# Tuning a minibinder against shikimate kinase

The target was shikimate kinase from Cyanobacteriota.

Target sequence: MAPADDAPPRPSHRDLARRLDGLNIYLVGMMGAGKSAVGRPLAEALGYRFIDADTALGEVAGRPIAEIFASDGEDGFRTLETAVLNGIASWHSLVVATGGGAVIRPENWGHMRQGLVVWLDAPADELVRRLAADPTPRPLLDAPDPAARLEALLHERRPLYAQADLTVAQQGGTPAAVALQVLEALPSVLRDPTPPPADPVRLQDADGQARRSLN

Starting binder: GLSEKEIIHKYASELSKELIREFLSEEKPKDEDIKKKQEEYFEKFKEFYKEEYGDDDDPENKEKFEKAKKEALIYPDVIGKLFKLFKKMINQ

The two are predicted to dock like this:
Amino acid sequence: MAPADDAPPRPSHRDLARRLDGLNIYLVGMMGAGKSAVGRPLAEALGYRFIDADTALGEVAGRPIAEIFASDGEDGFRTLETAVLNGIASWHSLVVATGGGAVIRPENWGHMRQGLVVWLDAPADELVRRLAADPTPRPLLDAPDPAARLEALLHERRPLYAQADLTVAQQGGTPAAVALQVLEALPSVLRDPTPPPADPVRLQDADGQARRSLN
Amino acid sequence: GLSEKEIIHKYASELSKELIREFLSEEKPKDEDIKKKQEEYFEKFKEFYKEEYGDDDDPENKEKFEKAKKEALIYPDVIGKLFKLFKKMINQ
């Protein structure tokens, strides 16, 4: 019998899930950052469900995302993305992989900050390597030099991703290993669920620290 | 501050969250209940828009209202479809 697998629902991860109390977790980051690959084992460890917002958007629209960009433009896509995130935010106990541009519209932050926002940060050269091996059409990289376009998008979006409640700088390893990094970092942004005292613990800042109480 | 589009979006978003919370409080809402709530959503949006931006008896205001209506109706439609998707995701 092989050694017991490192079972996703460890006792400490179950305690973390209880402290989250249904708070959604939104994974943000550039295309190629591994949001879905990390999000699935993360959800499993927490007893959460996993959803990819772009997949849900395509299902709702009944059309591939590339077709939405071609017919409705980026603004049309972003409008659907916002409506989908609005609907997702009404559910609880989800790990949500978001599109790379979900951080652009302020309305989307209004939905995502009802949960916790986690930036999966990966080096640009790693993103380029991962996307070169991925045949998925990416309308925003439809350019003569996709690697240079990716780097330009990352530069533009990095200040937006940095608004996340947590940043996880990927240090290599499997998607499951990155999910463990997220789990280990989550306690730093959670507060105890007990009622606050007469002088409640203040938020670290208005928008920069997630202390989300769903109760 | 917020543009007209951002204000309409914010209102539509908040009203649609009320819709979804009512569905989450019921065990099994029927499709006709969903449609009825979407119609109630639309009537509340019409009243909000009229109060904020005036009647649409001016031809230019009518065209603006129809554009705002089209964008606002995306939300209840998306929410209805997401509700069905999530019900499948939770295993039947």

All structures and binding changes described here come from computation, not experiment.

## Step 1: L82->G

The binder mutation L82->G produced a large predicted loss. In helix 3, leucine had rested against the target's V60, V84 and G87; with glycine, the complex could not be modelled reliably. Glycine probably left that nonpolar patch uncovered and may also have loosened the helix.

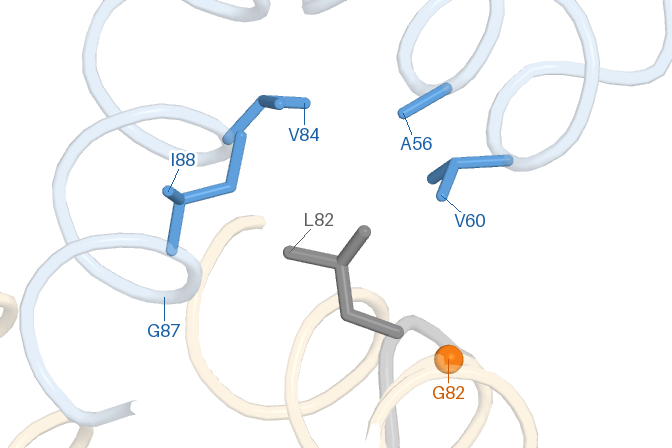
L82->G overlaid on the earlier pose, with the old side chain in gray, the new residue in orange and target residues, including V60, V84 and G87, in blue. The close-ups each come from a single predicted structure, whose polar contacts are dashed; the discussion ignores those that don't recur across predictions.

## Step 2: I20->L

Predicted affinity increased with I20->L in helix 1. Isoleucine had touched the target's S90, while leucine reached both S90 and W91. The two side chains are the same size, so moving the branch farther from the backbone likely improved the fit against the tryptophan. This variant became the working design.

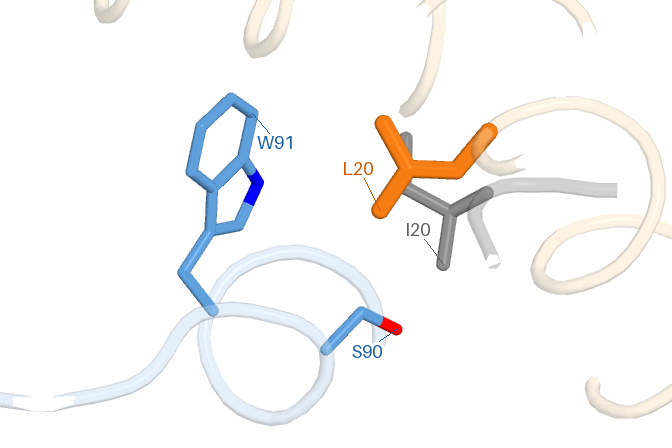
I20->L beside the target's S90 and W91.

## Step 3: Y75->F

Y75->F left predicted binding about the same. In helix 3, tyrosine had lain against the target's A83 and N86, whereas phenylalanine met T82 and A83. The binder's H9 also lost contact with the target's E107. The hydroxyl appeared dispensable, but the working design kept tyrosine.

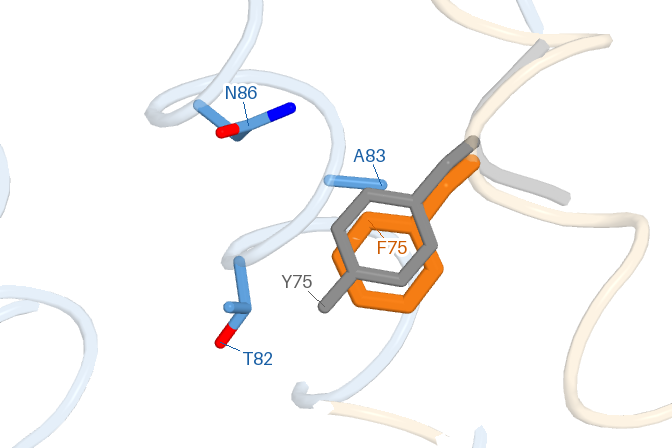
Y75->F with target residues T82, A83 and N86.

## Step 4: Y75->T

Y75->T was predicted to destabilize the complex severely. No dependable binding geometry emerged to replace tyrosine's contacts with the target's A83 and N86. Threonine is short and less suited to helices, and it presumably could not cover the surface as a broad ring did.

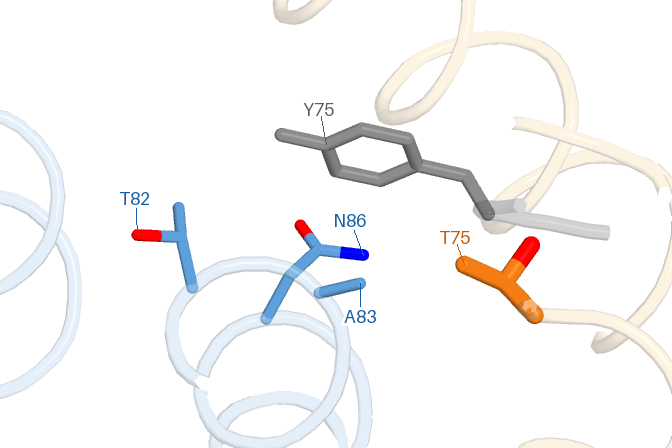
Y75->T overlaid on the earlier pose near the target's T82, A83 and N86.

## Step 5: V78->A

V78->A, in helix 3, was predicted to diminish binding. Valine had nestled among the target's V60, A83 and V84, but alanine reached only A83. The binder shifted, picking up contacts with the target's L80, R212 and L214 while losing the hydrogen bond from its own S13 to the target's N86. Valine's two extra methyl groups likely helped seat the helix, and it was retained.

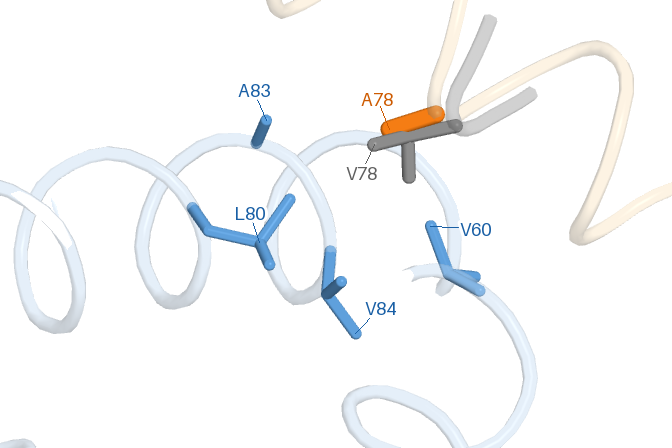
V78->A among the target's V60, L80, A83 and V84.

## Step 6: Y75->H

Predicted affinity fell sharply with Y75->H. As with threonine, the binder's placement became uncertain. Histidine is aromatic, but smaller and more polar than tyrosine or phenylalanine, suggesting that the surface around the target's A83 needed a large, mostly nonpolar ring.

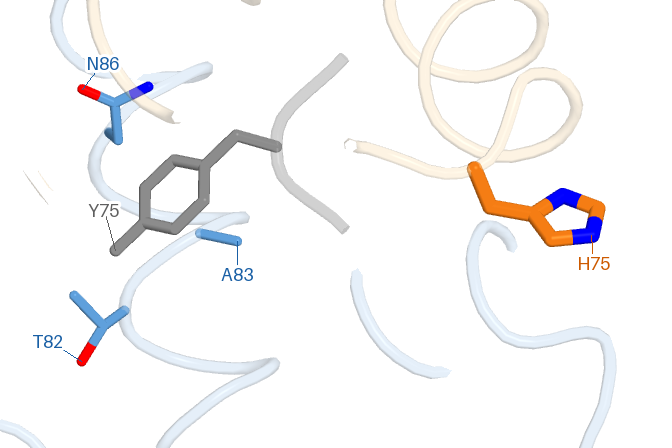
Y75->H overlaid on the earlier pose beside target residues T82, A83 and N86.

## Step 7: L82->R

L82->R brought a large predicted loss. Leucine had fitted against the target's V60, V84 and G87, and arginine yielded no trustworthy model of the complex. Burying a long, charged side chain there would probably be costly. Together with the glycine result, this pointed to a need for hydrophobic bulk.

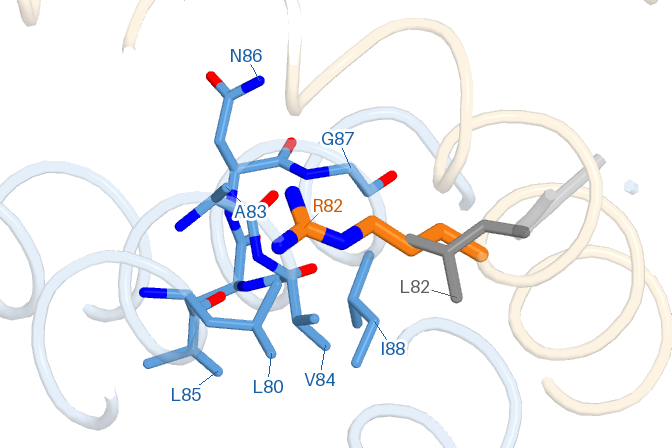
L82->R overlaid on the earlier pose, with nearby target residues including V84, G87 and I88.

## Step 8: F86->W

F86->W was predicted to destabilize the complex. Phenylalanine, late in helix 3, had contacted the target's I51 and W91; tryptophan held only W91. The larger ring system may have fitted too poorly to reach the isoleucine, and phenylalanine stayed.

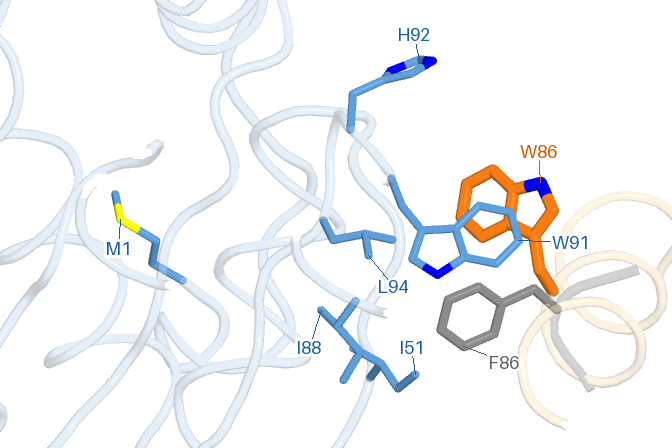
F86->W with surrounding target residues including I51, I88, W91 and L94.

## Step 9: F83->Y

Predicted affinity was essentially unchanged by F83->Y in helix 3. Both rings leaned on the target's W91, although the binder's H9 lost contact with the target's E107. There seemed to be room for a hydroxyl but no benefit from it, and the mutation was not kept.

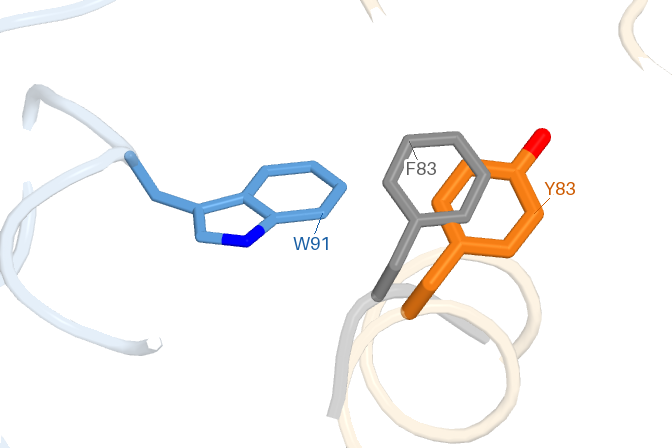
F83->Y beside the target's W91, with the old binder superimposed on the new pose.

## Step 10: L85->M

L85->M, also in helix 3, was predicted to boost binding. Leucine had touched only the target's A56, while methionine extended to E59 as well. The binder's F86 also gained contact with the target's L94. A longer, more flexible side chain plausibly lay better along the target helix, and it joined L20 in the working design.

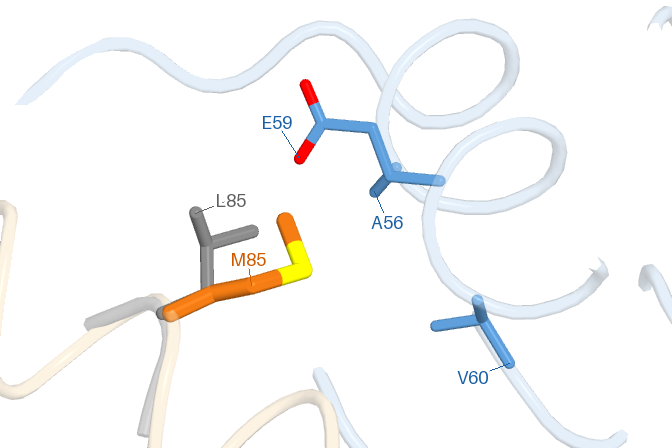
L85->M near the target's A56, E59 and V60, with the old binder superimposed on the new pose.

## Step 11: M89->E

Predicted affinity decreased with M89->E, near the end of helix 3. Methionine had lain against the target's R49 and made a backbone hydrogen bond to it. Glutamate formed a salt bridge with R49 instead, but the binder shifted, its I90 lost a backbone hydrogen bond to R49, and its F86 left the target's I88. An exposed charge pair apparently could not repay those losses, so methionine remained.

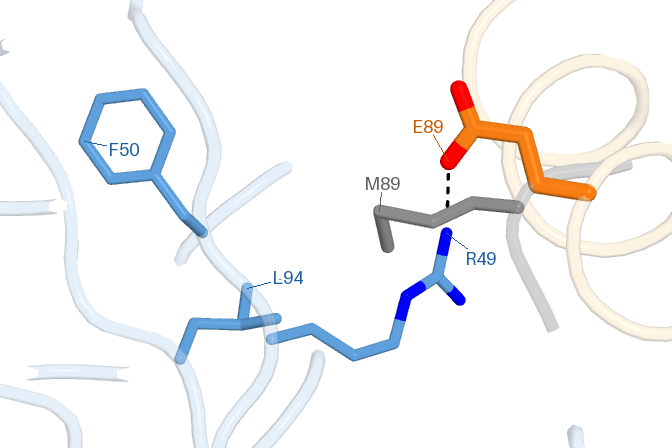
M89->E with the target's R49, F50 and L94.

## Step 12: F86->Q

F86->Q was predicted to diminish binding greatly. Phenylalanine had by now been touching the target's I51, I88, W91 and L94, of which glutamine kept only W91. The binder moved and made some new contacts, but its L20 left the target's W91 and its M89 left the target's R49. A polar amide was likely a poor match for this hydrophobic cluster; given the tryptophan result, shape seemed to matter too.

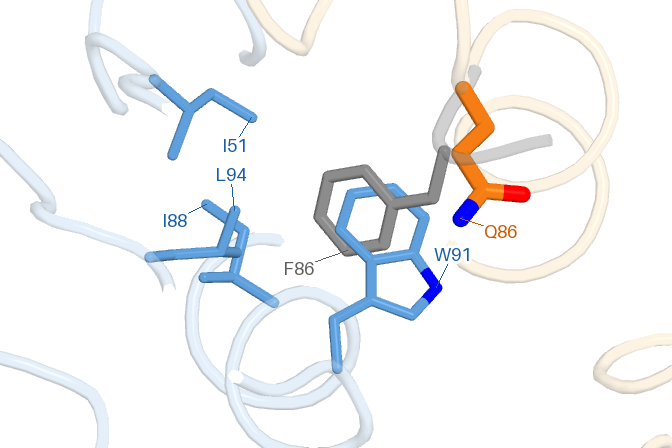
F86->Q among target residues I51, I88, W91 and L94.

## Step 13: E26->M

E26->M, in a binder loop, gave a predicted gain. Neither side chain made a consistent contact with the target, and the binder's F86 lost touch with the target's L94, so the contacts did not explain the result. The mutation was carried forward alongside L20 and M85.

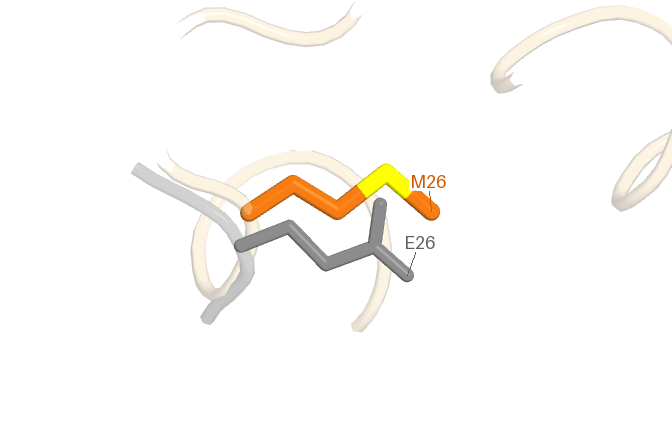
E26->M, with no target residue close enough to be drawn.

## Step 14: F83->M

F83->M caused a large predicted loss. Phenylalanine had pressed against the target's W91, but methionine found no lasting partner. Despite some new contacts from helix 1, the binder's L20 also lost the target's W91, and its I90 lost the backbone hydrogen bond to the target's R49. Since tyrosine had been tolerated, an aromatic ring seemed to be the important feature.

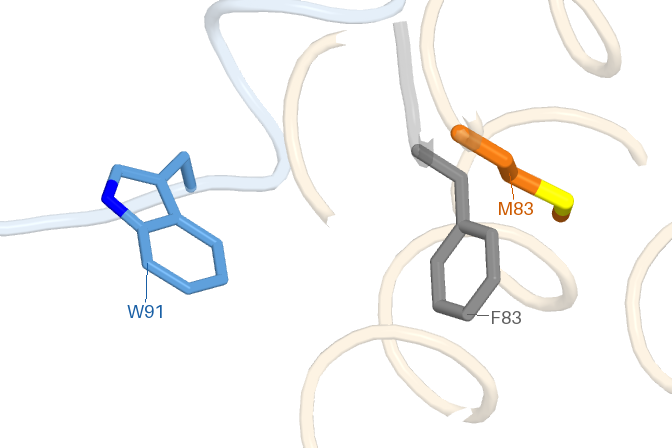
F83->M beside the target's W91.

## Step 15: I74->T

I74->T made little difference to predicted binding. In helix 3, isoleucine had only grazed the target's T79, L80 and A83, and threonine just brushed A83. Elsewhere, gains such as a salt bridge between binder K5 and target E107 came with losses such as the contact between binder L82 and target V84. The position appeared peripheral, and the working design kept isoleucine.

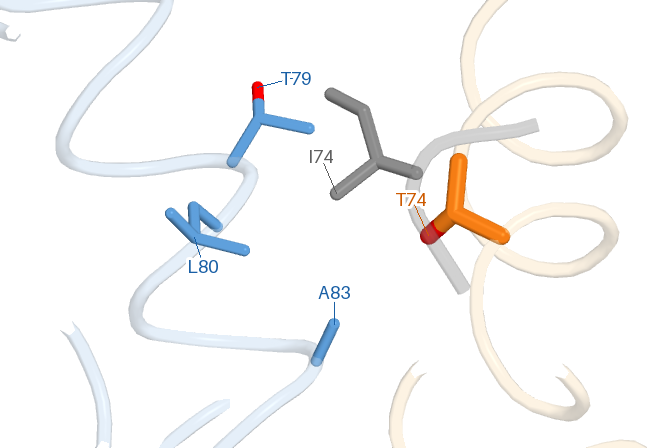
I74->T near the target's T79, L80 and A83.

## What the predictions favor

The best design came from step 13 and carried I20->L/E26->M/L85->M. Its predicted binding was far better than that of the starting design, and its interface was modelled with confidence.

Final binder: GLSEKEIIHKYASELSKELLREFLSMEKPKDEDIKKKQEEYFEKFKEFYKEEYGDDDDPENKEKFEKAKKEALIYPDVIGKLFKMFKKMINQ

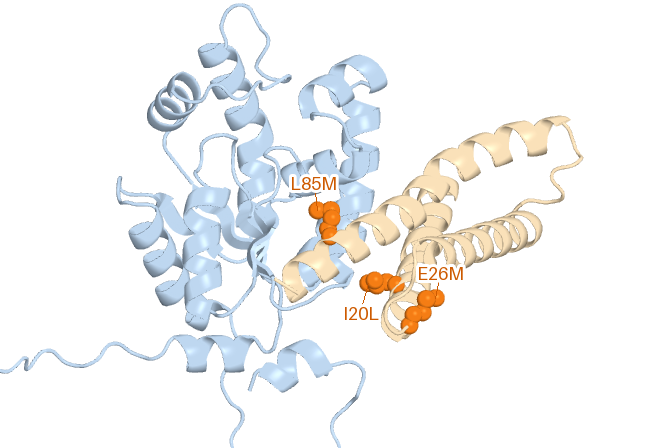
The final complex, with the target in pale blue, the binder in pale orange and the side chains changed from the start as orange spheres.

The predictions favor a closely fitted, largely hydrophobic face on binder helix 3. That means tyrosine or phenylalanine at 75 over the target's A83, valine at 78 and leucine at 82 against the target's V60 and V84, and methionine at 85 along the target's A56 and E59. Around the target's W91, they favor an aromatic ring at binder position 83, phenylalanine at 86 and leucine at 20.

At the edges, the best model kept hydrogen bonds from binder S13 and S16 to the target's N86, and backbone hydrogen bonds from binder M89 and I90 to the target's R49. Methionine was also favored at binder position 26, for reasons that remained unclear.

The changes to avoid, according to these predictions, are shrinking binder positions 75, 78 or 82, putting histidine at 75 or a charge at 82, removing the ring at 83, making 86 bulkier or polar, and trading M89's fit for a salt bridge.